Editing a minibinder against a Bacteroidota RES domain protein

The surface this binder covers on its target, a RES domain-containing protein from Bacteroidota, is a patchwork of loops, helices and strands, with exposed aromatic and aliphatic side chains among charged ones. The 63-residue minibinder meets it mainly through two helices and the loop after them. All structures and binding effects here are computed, and none is measured in an experiment.

Target sequence: MLVYRIAHKKYADSLFASGLEGRWNSEGKKVLYTAESISLAYLETMNYRKGMGYNDDFRIMIIKLPQTDFSMVSSAELPSDWRDFRNYHECQKIGDRWFDDTKNLALKVPSAVVPENYNVIINTLHQDYNKVKLIEVLPFHPDERLEKIIKKYKDN

Starting binder: MDTLEEAEREIRRRIIRSFKRYLKRNNGGGFTPEEKRELLIQMMENFEFAYDDAMLEEFLEEL

Folding the sequences together gives this model.
Amino acid sequence: MLVYRIAHKKYADSLFASGLEGRWNSEGKKVLYTAESISLAYLETMNYRKGMGYNDDFRIMIIKLPQTDFSMVSSAELPSDWRDFRNYHECQKIGDRWFDDTKNLALKVPSAVVPENYNVIINTLHQDYNKVKLIEVLPFHPDERLEKIIKKYKDN
Amino acid sequence: MDTLEEAEREIRRRIIRSFKRYLKRNNGGGFTPEEKRELLIQMMENFEFAYDDAMLEEFLEEL
């Protein structure tokens, strides 16, 4: 199974888990955040960066997961307002439980940007993490039309 | 205004507090300014929290 991450070149050449806090993990829980498709990774990055644009410093990471069972969170199992920044605590409880339980290498969670699609969170302390491979790192070259949209937001 | 705008300010303060704690606990606190900026961006994206240049500069000034 392939998963994707857009990252700065300083962090794109290895599967480094910083332990930074996020929607689905408390500080110190060393996970990797990925998207199920390159298209989702694009949309998420565009959404978060608010027109700051992309430059030659970014890469597309292509990551191969071993054949394994996933833990999965459906939108139906979440509070209706789980996407609200006031509810990070609820998401973190779910992710921390999965991380600490260490039963499954990966957790599939709805994207806050496109809830019909999934982010794939990887537990770097799982025994099968040594089977997770960074198989390719590509230059990140968004389409010229997309760059124009990003540039327009930057000027507003 | 008292709910949404105040809640956004609270999460911003939470994010920067968490980031300061991270910097102190990791790499002996020896991050370069560029490394701090890139790690802060990673944290904002991990939170799925939108940011712009002004917000990042404000956060970096509080470090």
């Amino acid at each position: 199974m392939l998963v994707y991450r857009i990252a700065h070149k300083k962090y794109a050449d290895s599967l480094f888990a910083s332990g930074l806090e996020g929607r689905w993990n408390s500080e110190g829980k060393k996970v990797l955040y990925t998207a199920e498709s390159i298209s989702l990774a694009y949309l998420e990055t565009m959404n978060y960066r608010k027109g700051m644009g992309y430059n030659d410093d970014f890469r597309i990471m292509i990551i191969k997961l071993p054949q394994t069972d996933f833990s999965m969170v459906s939108s139906a199992e979440l509070p209706s307002d789980w996407r609200d920044f006031r509810n990070y605590h609820e998401c973190q409880k779910i992710g921390d439980r999965w991380f600490d339980d260490t039963k499954n290498l990966a957790l599939k969670v709805p994207s806050a940007v496109v809830p019909e699609n999934y982010n794939v969170i990887i537990n770097t302390l799982h025994q099968d993490y040594n089977k997770v491979k960074l198989i390719e790192v590509l230059p990140f070259h968004p389409d010229e039309r997309l760059e124009k949209i990003i540039k327009k937001y930057k000027d507003n | 205004m008292d709910t949404l705008e105040e809640a956004e300010r609270e999460i911003r303060r939470r994010i920067i507090r968490s980031f300061k704690r991270y910097l102190k606990r990791n790499n002996g606190g020896g991050f370069t300014p560029e490394e701090k900026r890139e790690l802060l961006i990673q944290m904002m994206e991990n939170f799925e929290f939108a940011y712009d240049d002004a917000m990042l500069e404000e956060f970096l000034e509080e470090l």

Each trial edits the incumbent, the best design so far, and is compared with it. Edited residues are always the binder's, and the partners they touch are the target's.

Trial 1. The edits are Arg14 to His, Glu38 to Arg, Glu48 to Gln and Asp53 to Glu. The old residues touch target Glu21 and Gln92, His8, a pocket around Arg23 and Tyr48, and Met52, respectively. Predicted affinity holds level, and the start remains the incumbent. His14 hydrogen-bonds to Glu21 and Tyr88, Arg38 moves onto Tyr11 and Phe16, and Glu53 stays on Met52. Gln48 gives up a salt bridge with Arg23 but hydrogen-bonds to Glu44, formerly a like-charged neighbour, so gains may offset losses.

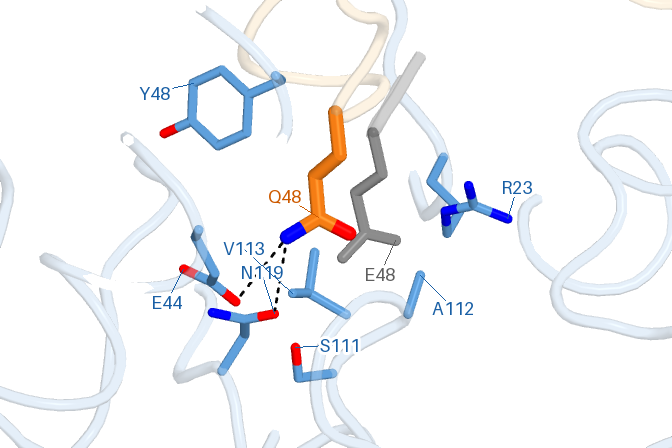
Glu48 to Gln near target Arg23, Glu44 and Asn119, with the old side chain gray, the new one orange and target residues blue. Only one of the repeated predictions is pictured each time, with dashes for its possible hydrogen bonds; the description keeps to bonds found in a majority of the models.

Trial 2. Tyr22 to Met comes with Phe47 to Glu. The tyrosine covers target Ser18, Gly19 and Leu20, while the phenylalanine rests on Glu21, Gly22 and Tyr88. By the model, this variant is far less likely to bind, and it has no reliable placement. Removing both rings probably costs packing, and Glu47 would bring negative charge close to target Glu21.

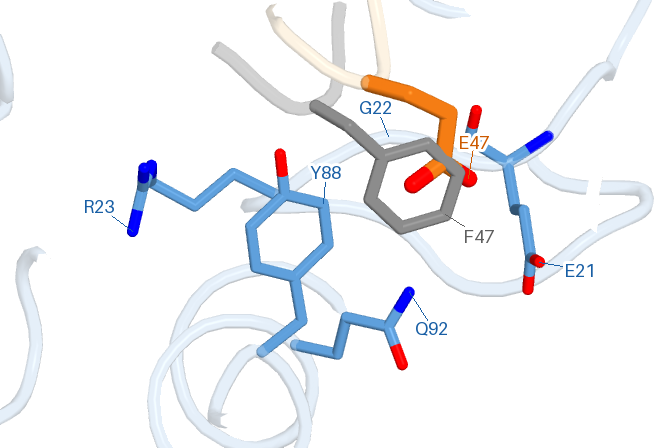
Phe47 to Glu among target Glu21, Gly22 and Tyr88.

Trial 3. Glu35 to Gln changes a residue that grazes target Lys10 and Tyr11, and Met43 to Leu changes one lying against Leu20 and Glu21. The variant is expected to bind about as well as the incumbent, which stays. Gln35 has no lasting partner. Leu43 keeps methionine's contacts, suggesting that either hydrophobic side chain serves.

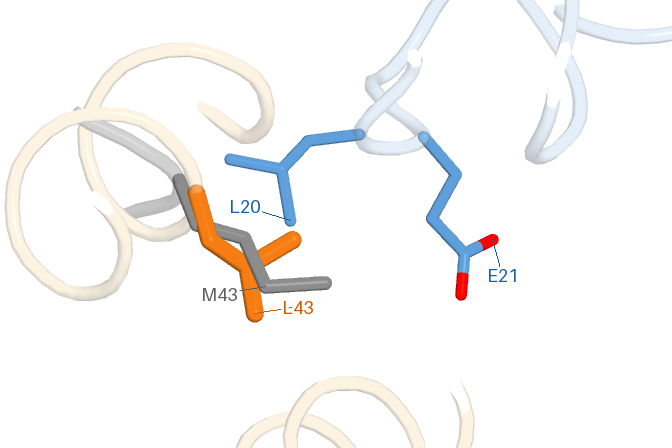
Met43 to Leu beside target Leu20 and Glu21.

Trial 4. Phe49 to Met and Ala50 to Met alter the loop, where the old residues touch target Phe85 and the Tyr48/Lys50 pair, respectively. Predicted affinity is essentially unchanged, so neither edit is kept. Met49 settles on Tyr88 and Met50 on Lys50, apparently exchanging one modest contact for another.

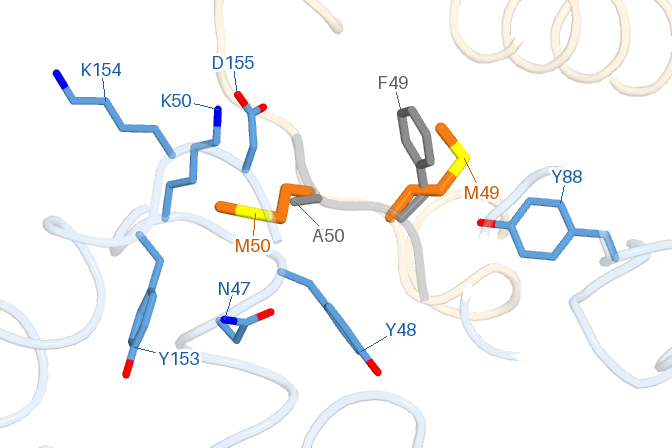
Phe49 to Met and Ala50 to Met near target Tyr48, Lys50 and Tyr88.

Trial 5. The edits are Ile11 to Leu, against target Phe85 and Tyr88, and Glu48 to Ile, where the acid pairs with Arg23 and hydrogen-bonds to Tyr48 and the Ala112 backbone. Predicted affinity falls sharply. Leu11 keeps both aromatic partners, while Ile48 retains only nonpolar contact with Tyr48 and Ala112. Since Gln was tolerated in trial 1, the pocket may need polarity more than charge.

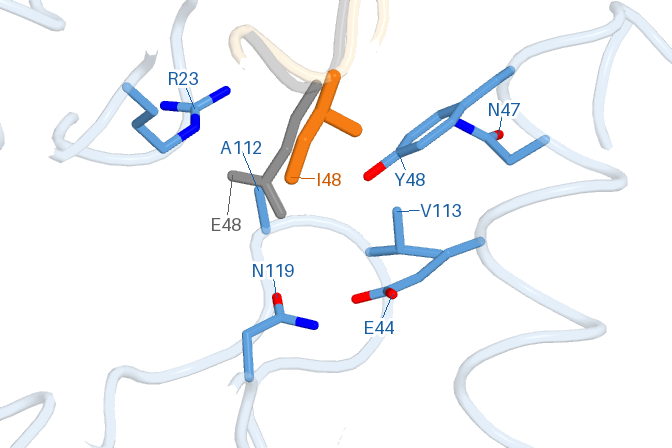
Glu48 to Ile among target Arg23, Glu44, Tyr48 and Ala112.

Trial 6. Met43 to Ser and Glu48 to Asp shorten the side chains facing target Leu20/Glu21 and Arg23/Tyr48. A weaker binder is expected. Asp48 preserves the salt bridge and the Tyr48 hydrogen bond, but Ser43 reaches only Leu20, and binder Phe19 loses touch with that leucine. Thinner packing around Leu20 is a plausible cause.

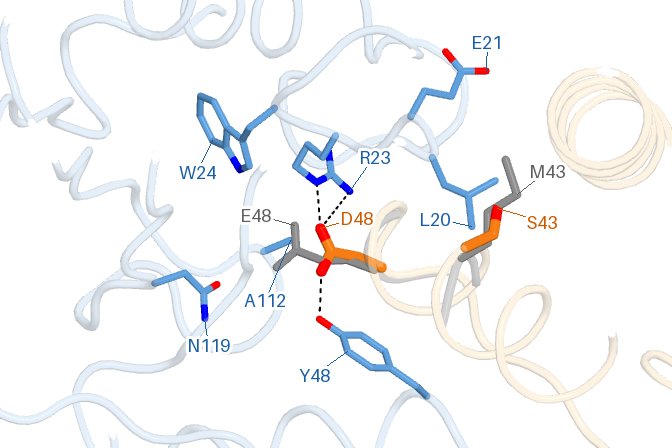
Met43 to Ser and Glu48 to Asp with target Leu20, Glu21, Arg23 and Tyr48.

Trial 7. Glu38 to Ile replaces a residue resting on target His8, and Asp53 to Glu lengthens one on Met52. Predicted affinity rises, and this becomes the incumbent. Ile38 spreads across His8, Lys10 and Tyr11, Glu53 only brushes Met52, and binder Gln42 gains a hydrogen bond to Arg5. Isoleucine's nonpolar fit against rings and the lysine stem is the likelier explanation, though the edits are not separated.

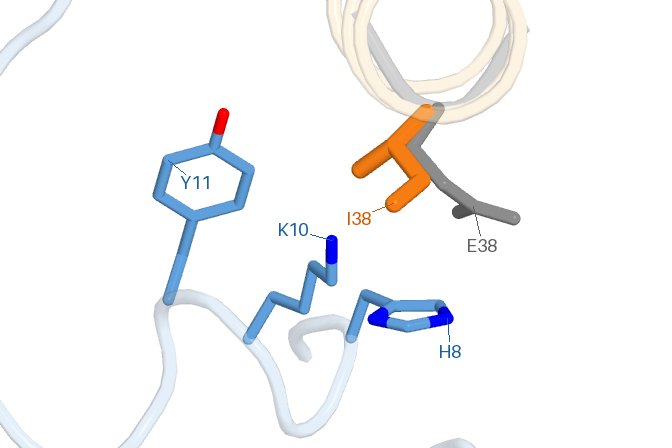
Glu38 to Ile against target His8, Lys10 and Tyr11.

Trial 8. This trial combines Arg21 to Asn, Arg25 to Tyr, Asn26 to Asp and Glu35 to Leu. Both arginines form salt bridges with target Glu27, Asn26 has no regular partner, and Glu35 skims Tyr11. The variant is expected to be a much weaker binder. Leu35 leans on Tyr11 and Asp26 stays free, but Asn21 and Tyr25 hardly reach Glu27. Stripping that acid of both positive partners probably hurts.

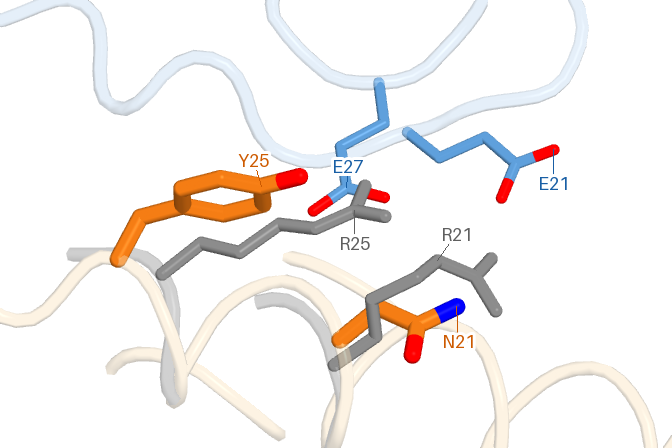
Arg21 to Asn and Arg25 to Tyr near target Glu21 and Glu27.

Trial 9. The edits are Arg25 to His, Glu45 to Asp, Phe47 to Leu and Ala50 to Asp. Beforehand, Arg25 pairs with target Glu27, Glu45 and Ala50 touch Tyr48, Ala50 also meets Lys50, and Phe47 sits on Glu21, Gly22 and Tyr88. The model finds this design more likely to bind, and it takes over as incumbent. Asp45 forms a salt bridge with Arg49, Asp50 forms one with Lys154, and Leu47 keeps the ring's contacts. His25 lets go of Glu27, which binder Arg21 still holds. The new charge pairs may outweigh that loss.

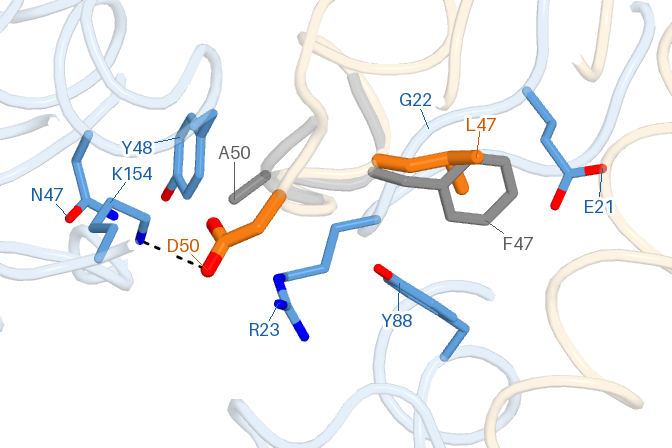
Phe47 to Leu and Ala50 to Asp with target Glu21, Gly22, Tyr88 and Lys154.

Trial 10. Arg21 to Asn, Ile38 to Tyr, Asn46 to His and Leu47 to Val go in together. They affect contacts with target Glu27, the His8/Tyr11 patch, Arg23 and Tyr33, and the Gly22/Tyr88 site, respectively. Predicted affinity falls steeply, and no trustworthy complex emerges. Losing the remaining salt bridge to Glu27 could contribute, but blame cannot be assigned.

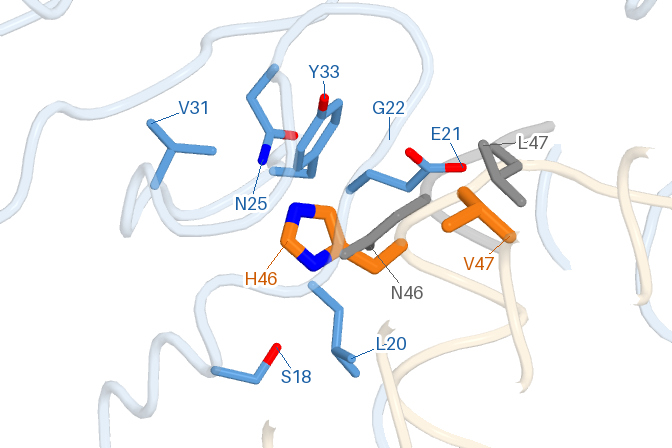
Asn46 to His and Leu47 to Val near target Glu21, Gly22 and Tyr33.

Trial 11. Arg14 to Tyr changes a residue that now lacks a consistent partner, and Gln42 to Glu changes one on target Leu20. The variant is about as likely to bind, by the model, and the incumbent stands. Tyr14 hydrogen-bonds to Glu21 and touches Tyr88, while Glu42 adds a salt bridge with Arg5. Binder Leu4 and Phe49 leave Phe85, perhaps cancelling those gains.

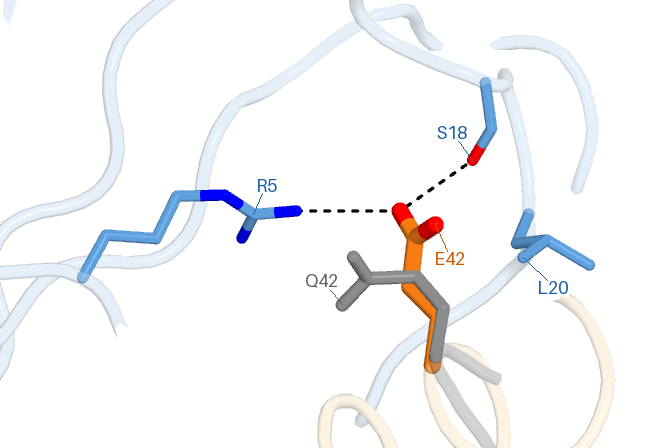
Gln42 to Glu with target Arg5, Ser18 and Leu20.

Trial 12. The edits are Met43 to Ser, Asp45 to Glu, Glu48 to Asp and Asp50 to Pro. The methionine covers target Leu20 and Glu21, and the acids pair with Arg49, Arg23 and Lys154, in that order. A far weaker binder is expected. Asp48 keeps its salt bridge, but Glu45 and Pro50 merely rest on Tyr48 and Lys50, and Ser43 misses Glu21. Lost charge pairs probably compound the thinner packing.

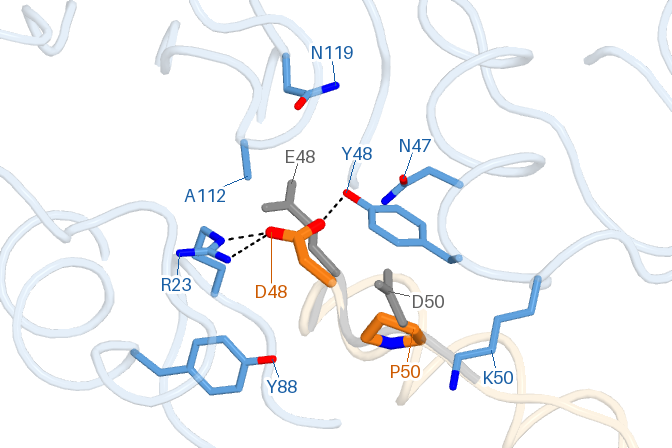
Glu48 to Asp and Asp50 to Pro near target Arg23, Tyr48 and Lys50.

Trial 13. Arg14 to Tyr, at the unpartnered position, is joined by Glu48 to Asp, facing target Arg23 and Tyr48. Predicted affinity barely moves, and the incumbent is retained. Tyr14 again meets Glu21 and Tyr88, while Asp48 holds Arg23 and hydrogen-bonds to Tyr48. Aspartate therefore looks acceptable, which points toward Ser43 as the problem in trial 6.

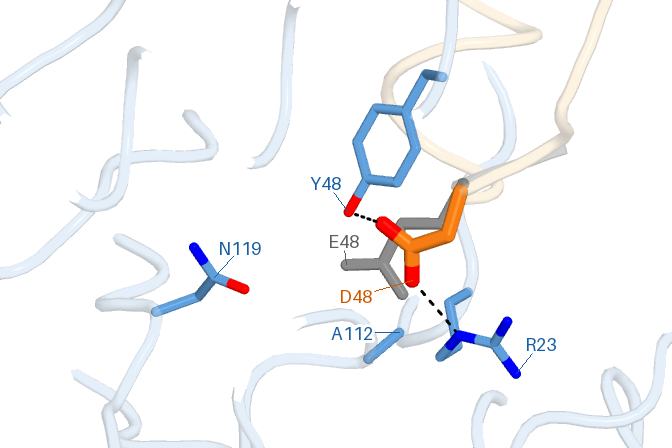
Glu48 to Asp with target Arg23, Tyr48 and Ala112.

Trial 14. This variant carries Phe19 to His, Gln42 to Arg, Leu47 to Val and Asp50 to Ser. The first two positions touch target Leu20, Leu47 sits by Gly22 and Tyr88, and Asp50 pairs with Lys154. It is much less likely to bind, by the model, which cannot place it with confidence. Arg42 might repel target Arg5, and valine may underfill leucine's site, but no edit is isolated.

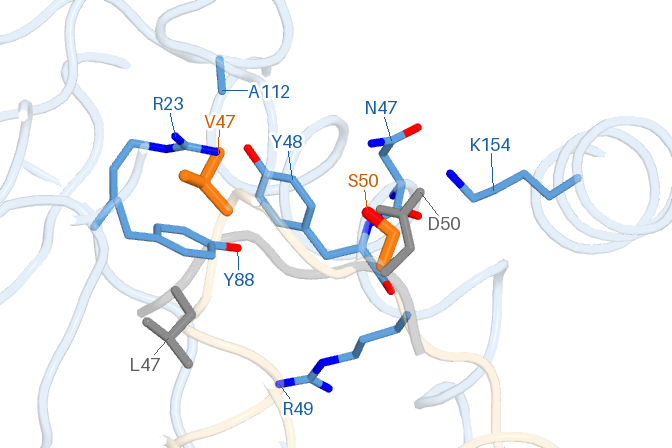
Leu47 to Val and Asp50 to Ser, laid onto the earlier design's pose, near target Tyr88 and Lys154.

Trial 15. The edits are Glu8 to His, Met43 to Ser, Glu48 to Asp and Asp50 to Glu. Glu8 just reaches target Phe85, Met43 covers Leu20 and Glu21, and the other acids pair with Arg23 and Lys154. Predicted affinity falls. His8 lies against Phe85 and Asp48 holds Arg23, but Ser43 again touches only Leu20, and Glu50 trades its salt bridge for contact with Lys50. Either loss could matter.

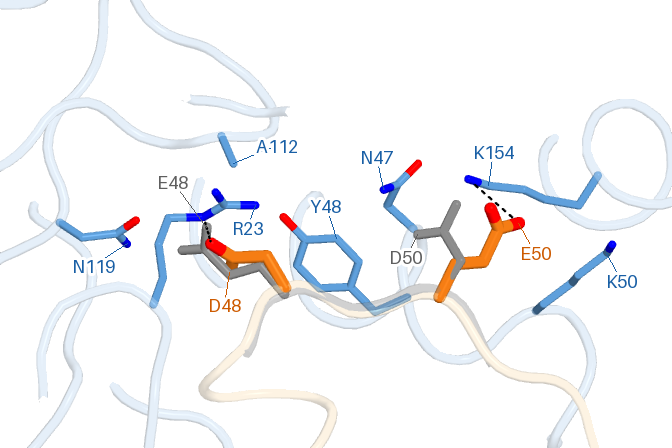
Glu48 to Asp and Asp50 to Glu near target Arg23, Lys50 and Lys154.

Trial 16. Gln42 to Tyr alters the contact with target Leu20, and Glu48 to Pro removes the partner of Arg23. The model expects a much weaker binder and finds no dependable arrangement. Proline offers the pocket no polar side chain and constrains the loop, though the bulky tyrosine may also be responsible.

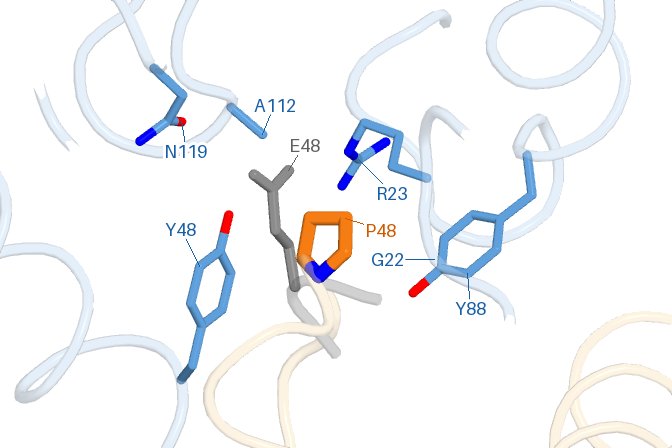
Glu48 to Pro near target Arg23, Tyr48 and Ala112.

Trial 17. Glu8 to His, at the edge of target Phe85, accompanies Tyr51 to Met, where the ring touches Tyr48, Arg49 and Met52. Predicted affinity stays about the same, leaving the incumbent in place. His8 rests on Phe85. Met51 loses Arg49 but keeps Met52 and the backbone hydrogen bond with Tyr48, which may matter more than the ring.

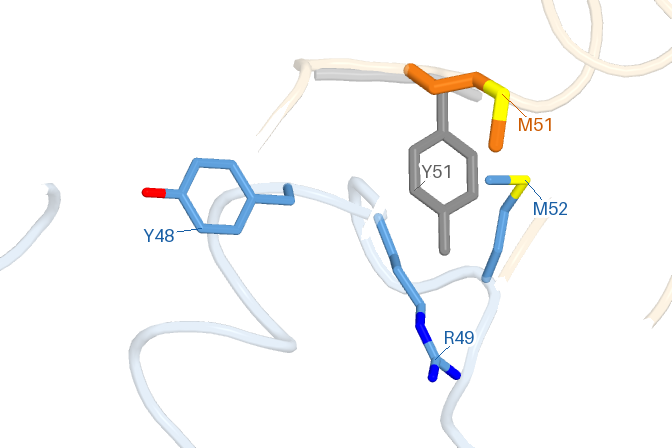
Tyr51 to Met beside target Tyr48, Arg49 and Met52.

The best design is that of trial 9, expected to be a stronger binder than the start and with a confidently modelled interface. It carries Arg25 to His, Glu38 to Ile, Glu45 to Asp, Phe47 to Leu, Ala50 to Asp and Asp53 to Glu.

Final binder: MDTLEEAEREIRRRIIRSFKRYLKHNNGGGFTPEEKRILLIQMMDNLEFDYDEAMLEEFLEEL

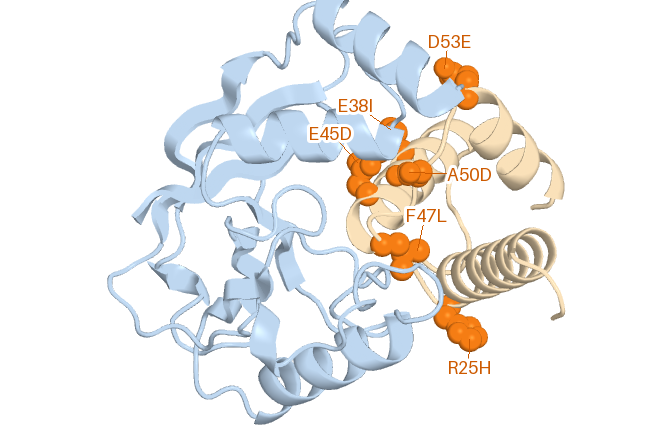
The whole final complex, with the target pale blue, the binder pale orange and side chains that differ from the start as orange spheres.

For this target, the predictions favor nonpolar packing supported by well-placed charges, although every edit is judged in company. Binder Phe19, Tyr22, Leu39 and Met or Leu at 43 cover target Leu20. Ile38 suits the His8/Lys10/Tyr11 patch, while Ile11 and Leu or Phe at 47 meet the aromatic face around Tyr88. Binder Asn46 and Tyr51 supply backbone hydrogen bonds.

The favored charges are binder Arg21 opposite target Glu27, and aspartates at 45 and 50 reaching Arg49 and Lys154. Position 48 accepts Glu, Asp or Gln beside Arg23 and Tyr48. The edits to avoid, all seen only in designs with lower predicted affinity, are Asn at 21, Ser at 43, Val or Glu at 47, and Ile or Pro at 48.